# Fitting a minibinder to a bacterial acetyltransferase

This site on a bacterial acetyltransferase poses a problem of mixed chemistry. Greasy side chains lie among acids, bases and backbone polar groups, so a binder must cover nonpolar surface without stranding a charge or a hydrogen-bonding group.

Target sequence: MNEIKKDKDKFYIGENSANPIAEITFISTDDNKLIVNHTYVSDSLRGQGIAMKLVEKVIEYARAENKKIVPACSYVDKVMTNKDEYKDILE

Starting 63-residue binder: GDDFDDIDDDDADDDAQADFSAEFIAAIIQNGDVSGVKNPRRRRIIRRLLRHKDIILKILKKS

Structure prediction before any mutation:
Amino acid sequence: MNEIKKDKDKFYIGENSANPIAEITFISTDDNKLIVNHTYVSDSLRGQGIAMKLVEKVIEYARAENKKIVPACSYVDKVMTNKDEYKDILE
Amino acid sequence: GDDFDDIDDDDADDDAQADFSAEFIAAIIQNGDVSGVKNPRRRRIIRRLLRHKDIILKILKKS
Repeated sequence: MNEIKKDKDKFYIGENSANPIAEITFISTDDNKLIVNHTYVSDSLRGQGIAMKLVEKVIEYARAENKKIVPACSYVDKVMTNKDEYKDILE
Repeated sequence: GDDFDDIDDDDADDDAQADFSAEFIAAIIQNGDVSGVKNPRRRRIIRRLLRHKDIILKILKKS
């Protein structure tokens, strides 16, 4: 039911990209970076690990595209920085 | 007991909006100033963005 979908500059959950109940957005640069600037999870979805699943989608996408992630929102900064497992894809 | 939140942080200060919108990023980069940002995590994020400011400004220029 909570299928994560992709649009041009986000991964999201919801009927459509314009009104998500959860999303993670990013800005693609022309030097192969994703600036991840927004993470939102509706109160009704909290406690289910949804925010982390959205981050995992961005990580999977960045690795597939040979891009680096610039954490520019609080959640992604907390999850990814100072972790050895993400050191290879963090800018 | 092992509890965790999807979003366990606490923007418990004057920048509780949580979003780094394109407009907010542009304003910070144009002013070059983090002195009004009290939250340490937000300060770190803004300093990180300032290291990439030329690229960010190109993107926000809408080209």

Every effect described here comes from scoring a predicted interface, so structures and outcomes alike are computed rather than measured.

Initially, the binder's third helix runs from target D77 and K78, past A72 and V70, to I35, I27 and T29, while a binder loop meets target N37 and H38. Each mutant is built from the best design so far and compared with it.

## D8W/D11H/Q17Y/I59R

Q: What happens when three loop positions and one in helix 3 change together?

A: The mutant scores above the start, and all four mutations are kept. Binder D8 only grazed target K78, whereas W8 lies against target R46. Binder I59 rested on target I27 and T29. R59 keeps I27, hydrogen-bonds to the S28 backbone and forms a salt bridge with D9, although it approaches the like-charged K8. Positions 11 and 17 make no steady contact before or after. The pose shifts and binder F4 gains target V41, R46 and A51, so no single mutation can take the credit.

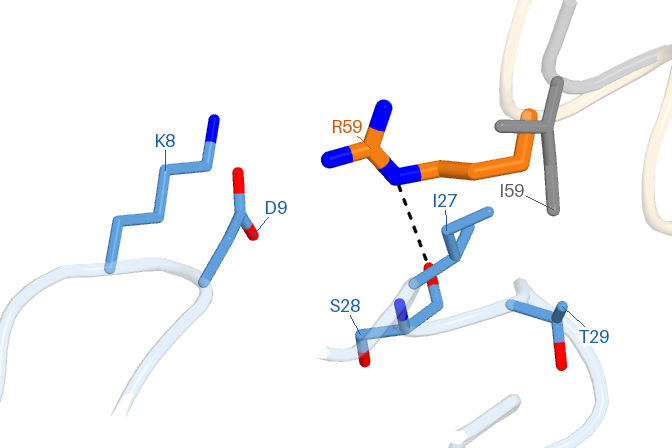
I59R near target K8, D9, I27, S28 and T29, with the old side chain gray, the new one orange and target residues blue. The close-ups each come from a single predicted structure, whose polar contacts are dashed; the text counts only contacts that most of the models share.

## D3V/I7M/I25A/L49W

Q: How do four nonpolar replacements across the three helices fare?

A: They score below the best design so far and are dropped. In a different pose, binder position 7 loses target S74, Y75 and K78, position 25 loses N37, and position 3 loses its faint contacts. W49 touches target A72 as leucine did and adds a backbone hydrogen bond, apparently too little compensation.

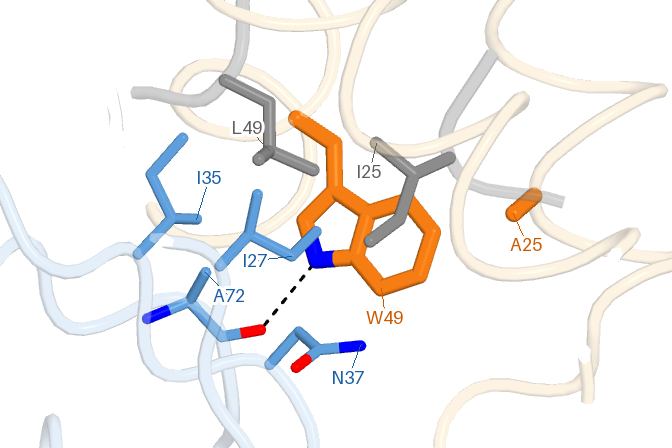
L49W and I25A with target I27, I35, N37 and A72.

## R44K/H52Q

Q: What follows from two polar-for-polar swaps in helix 3?

A: The mutant falls far below the best design so far and is discarded, with no reliable pose. Binder R44 formed a salt bridge with target D77, while H52 hydrogen-bonded to target K33 and leaned on V70. Lysine keeps the charge but lacks arginine's forked tip, and glutamine lacks the ring. Either difference could matter.

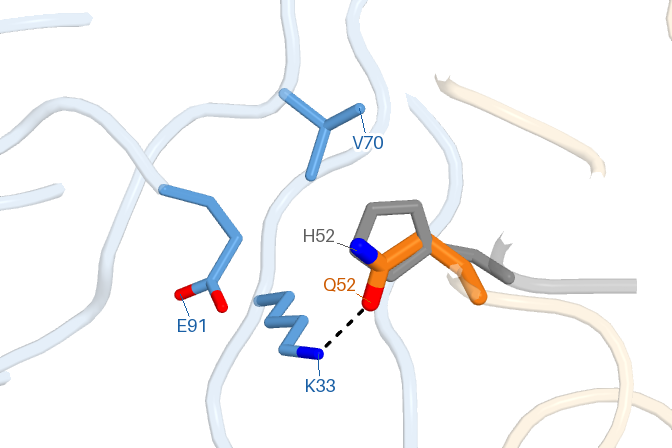
H52Q beside target K33, V70 and E91.

## W8Y/R48S

Q: What if a loop aromatic and a helix 3 arginine both shrink?

A: This pair scores below the best design so far and is not kept. Its placement is uncertain, leaving only the old contacts as clues. Binder W8 touched target R46. Binder R48 lay on target V70 and P71, hydrogen-bonded to the P71 backbone and paired with D77. Serine is probably too short for those jobs, though W8Y may contribute.

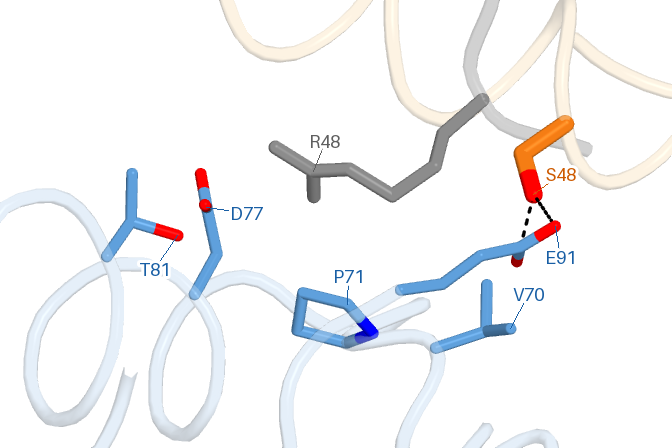
R48S with target V70, P71, D77, T81 and E91.

## I55P

Q: What does a proline do late in helix 3?

A: It scores above the best design so far and is carried forward. Like isoleucine, P55 rests on target T29 and D31. Binder H52 regains an earlier contact with target E91, while binder K62 loses its salt bridge to D30. Proline restricts the backbone and may adjust how the helix lies, but the contacts do not clearly explain the gain.

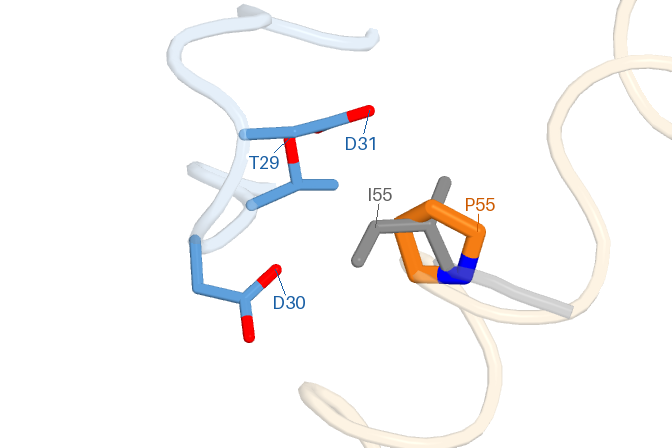
I55P next to target T29, D30 and D31.

## W8L/D10K/D13P/I45D

Q: How do three loop mutations combine with an acid in helix 3?

A: The result is far below the best design so far, so all four are dropped. No dependable pose emerges. Binder W8 had been lying on target Y40 and V41, while positions 10 and 13 had no steady partner. Binder I45 covered target A72, C73 and D77. An aspartate there would plausibly lose packing and repel D77, but it is not tested alone.

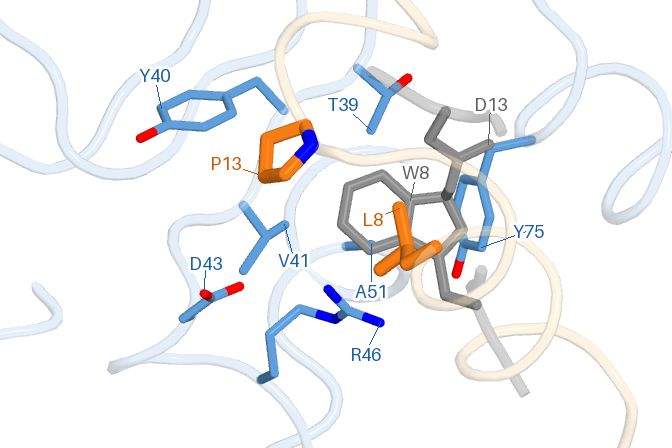
W8L and D13P, with target residues including Y40, V41, R46 and Y75.

## D14N

Q: Does neutralizing one loop acid matter?

A: The mutant scores about level with the best design so far and is not adopted. Neither side chain holds a steady target contact, which suggests that this charge matters little.

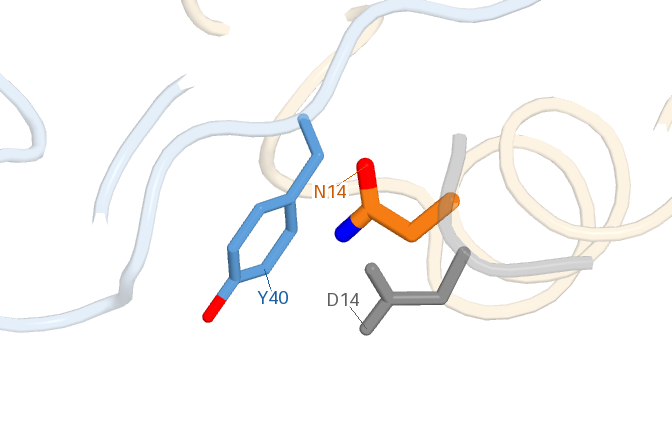
D14N with target Y40.

## A16E/R48Y

Q: What comes of a loop glutamate together with a tyrosine in helix 3?

A: The score drops below that of the best design so far, and neither stays. Binder position 16 loses its slight touch on target S74. Y48 lies on target I35, V70 and E91, giving up arginine's bonds to P71 and D77. The pose shifts: binder Y17 and D19 gain hydrogen bonds to target S74, but binder I45 leaves C73 and D77. As with serine, losing arginine's polar contacts is a likely cost.

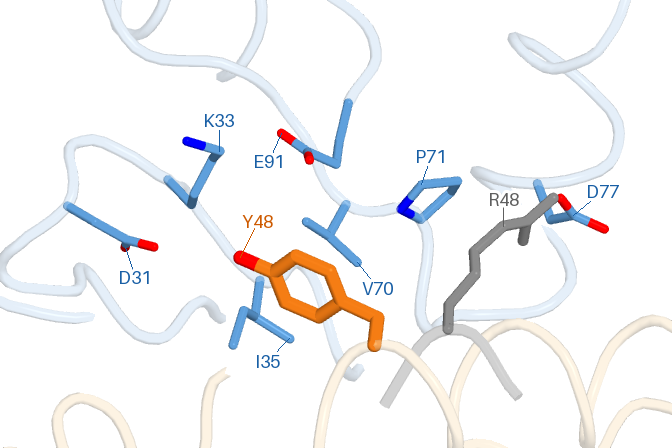
R48Y among target I35, V70, P71, D77 and E91.

## D14E/R59A

Q: What happens when a loop acid lengthens and a helix 3 arginine is trimmed?

A: The mutant comes out above the best design so far, and both mutations are retained. Position 14 still has no steady partner. Binder A59 touches only target T29, surrendering arginine's contacts with D9, I27 and S28 but escaping the nearby K8 charge. Binder F4 also gains target T39 and Y40. That relief or this packing may outweigh the lost salt bridge.

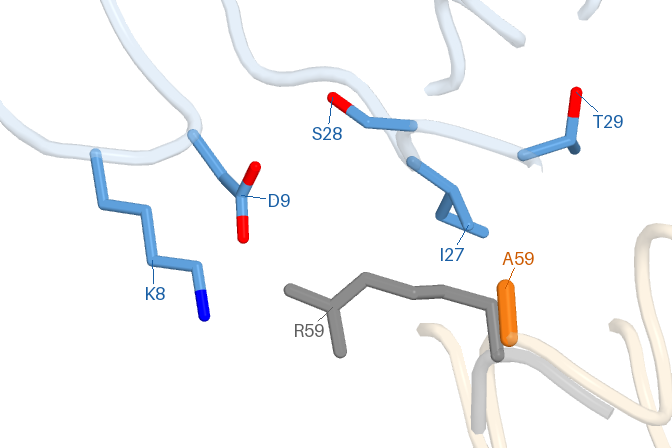
R59A near target K8, D9, I27, S28 and T29.

## I45Y/A59N

Q: How does helix 3 respond to two larger, more polar residues?

A: It leaves the mutant far below the best design so far, and the pair is dropped. The model finds no convincing pose. Tyrosine may crowd target A72, C73 and D77, where binder I45 fitted. Asparagine replaces alanine's contact with target T29, but since position 59 has accommodated arginine, position 45 is the likelier cause.

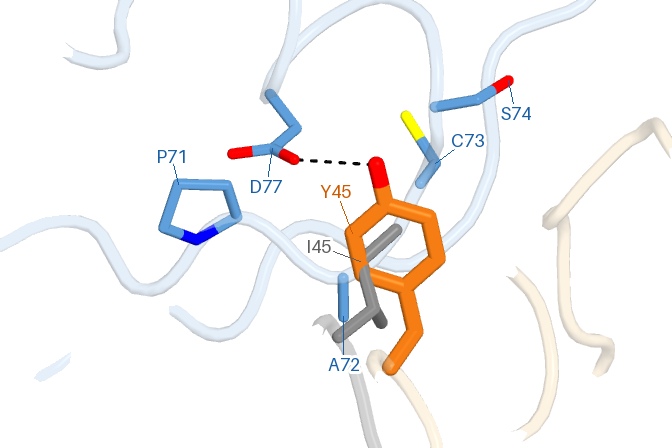
I45Y by target P71, A72, C73, S74 and D77.

## A22P

Q: What does a proline do in helix 2?

A: It scores neither clearly above nor below the best design so far and is left out. Both residues merely brush target N37. Binder D5 gains a hydrogen bond to the target G47 backbone, while binder F4 loses Y40 and binder I7 and A18 lose S74. These changes may roughly cancel.

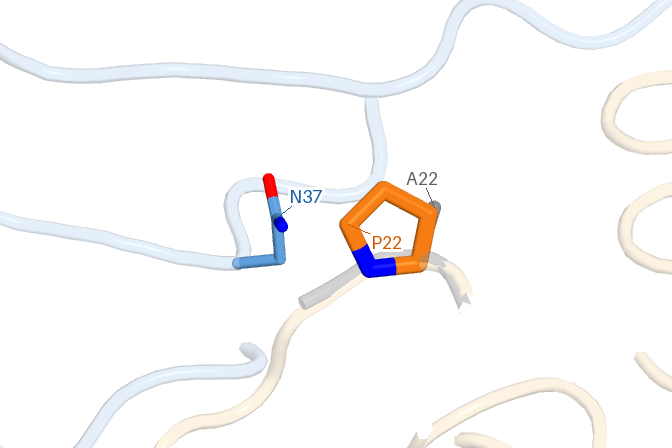
A22P beside target N37.

## A16T/I56L/K58Y

Q: What is the effect of a loop threonine with two helix 3 substitutions?

A: Together they score below the best design so far and are set aside. Binder T16 makes a backbone hydrogen bond with target S74, which alanine only skimmed. L56 adds target I27 to the existing I35 contact. Y58 still touches target D30 but cannot form lysine's salt bridge. The contacts do not single out a cause.

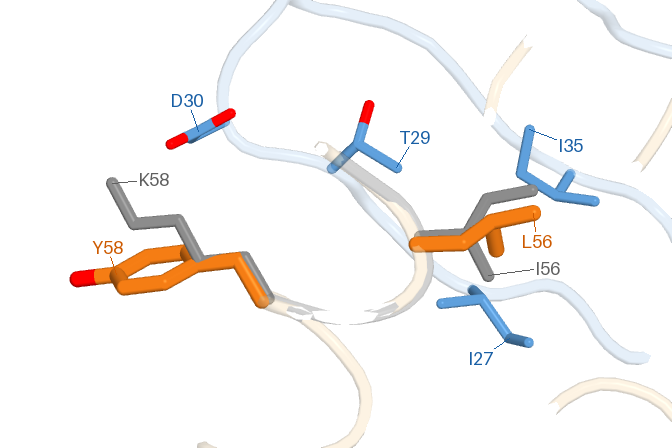
I56L and K58Y with target I27, T29, D30 and I35.

## F4Y/L49E

Q: What if two nonpolar binder residues become more polar?

A: The mutant lands far below the best design so far and is abandoned, with no trustworthy pose. Binder F4 nestled among target T39, Y40, V41, R46, A51 and Y75, where an added hydroxyl might not fit. Binder L49 touched target A72, which offers glutamate no countercharge. Either mutation could be responsible.

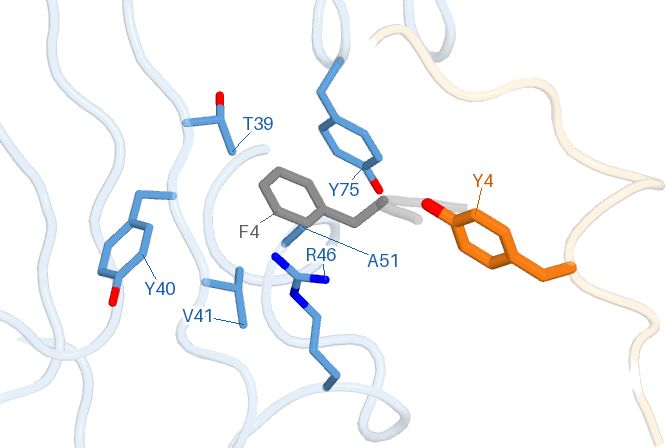
F4Y, with the mutant laid onto the earlier pose, among target T39, Y40, V41, R46, A51 and Y75.

## A18G/D19S/K62R

Q: How do two smaller loop residues and an arginine near the binder's end perform?

A: They score above the best design so far, and all three are carried forward. Binder G18 preserves the backbone hydrogen bond with target S74. S19 keeps aspartate's contacts with target H38 and adds a hydrogen bond to the T39 backbone. R62 pairs with target D30, where lysine had no steady contact. Binder Y17 also takes over target T39, Y40 and V41 from F4, perhaps because the smaller residues let the loop settle closer.

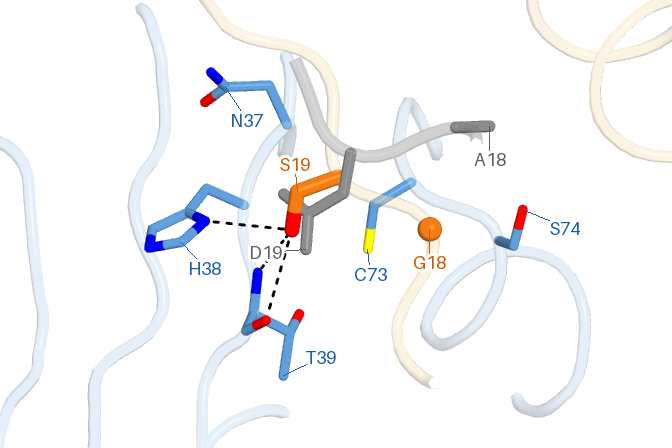
D19S and A18G with target N37, H38, T39, C73 and S74.

## F24R/K58A

Q: What follows from adding a positive charge to helix 2 and removing one from helix 3?

A: This mutant scores above the best design so far, and both mutations stay. Binder position 24 has no steady target contact in either form. A58 gives up lysine's salt bridge to target D30, and binder L49 leaves target A72. The contacts do not explain the gain, though binder R62 may make a second partner for D30 unnecessary.

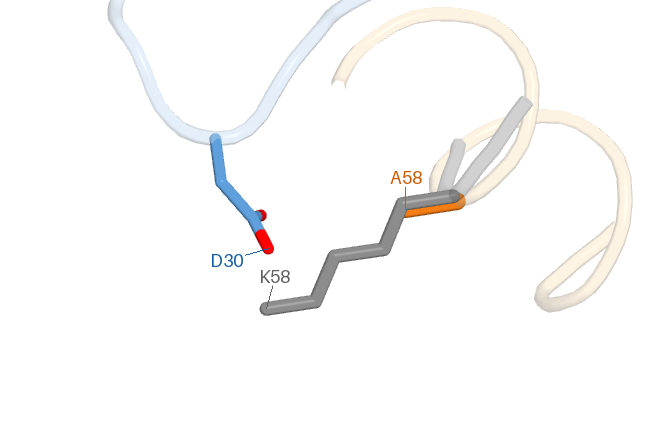
K58A near target D30.

## R41E/L60Q

Q: What do a charge reversal and a polar swap in helix 3 bring?

A: They bring a score below the best design so far and are not kept. Binder R41 lay on target S74, D77 and K78, forming a salt bridge with D77. E41 retains only the S74 packing and puts a negative charge near D77. Q60 scarcely reaches target I27, which leucine covered. Both changes plausibly hurt, even though binder L49 returns to target A72.

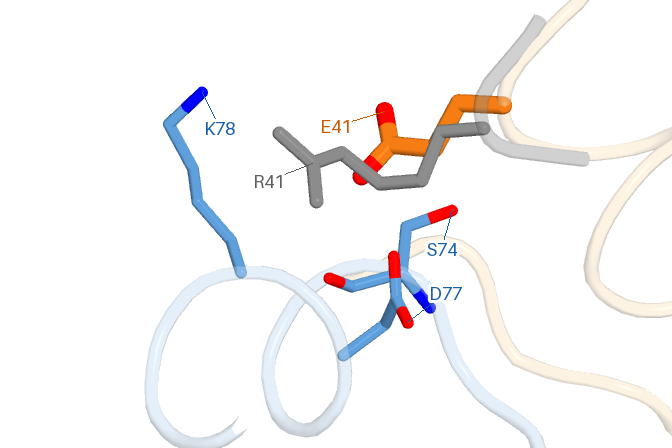
R41E beside target S74, D77 and K78.

## The resulting design

The overall best is the F24R/K58A mutant, which scores far above the start and has a confidently predicted interface. Relative to the start, it carries D8W/D11H/D14E/Q17Y/A18G/D19S/F24R/I55P/K58A/I59A/K62R.

Final sequence: GDDFDDIWDDHADEDAYGSFSAERIAAIIQNGDVSGVKNPRRRRIIRRLLRHKDPILAALKRS

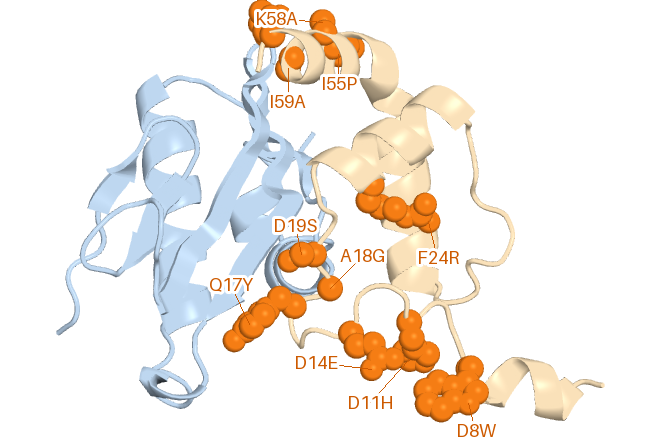
The whole final complex, with the target pale blue, the binder pale orange and side chains that differ from the start as orange spheres.

## What this target wants

The predictions favor binder arginines at 41, 44 and 48 around target D77, with R48 also reaching the P71 backbone. They favor a compact nonpolar I45 over target A72 and C73, and H52 against target K33, V70 and E91. Farther along, binder P55 sits on target T29 and D31, nonpolar I56 and L60 cover target I35 and I27, and R62 pairs with target D30. Alanine suffices at 58 and 59.

In the binder loop, the favored arrangement is an aromatic Y17 on target T39, Y40, V41 and Y75, followed by small residues at 18 and 19. Hydrogen bonds tie this stretch, through F20, to target S74, H38, T39 and N37. Binder I25 also rests on N37.

The predictions argue against acids facing target D77, replacing its arginine partners, and charge or extra bulk at binder positions 45 and 49. These warnings come from combined mutations, so blame at any one position remains an inference.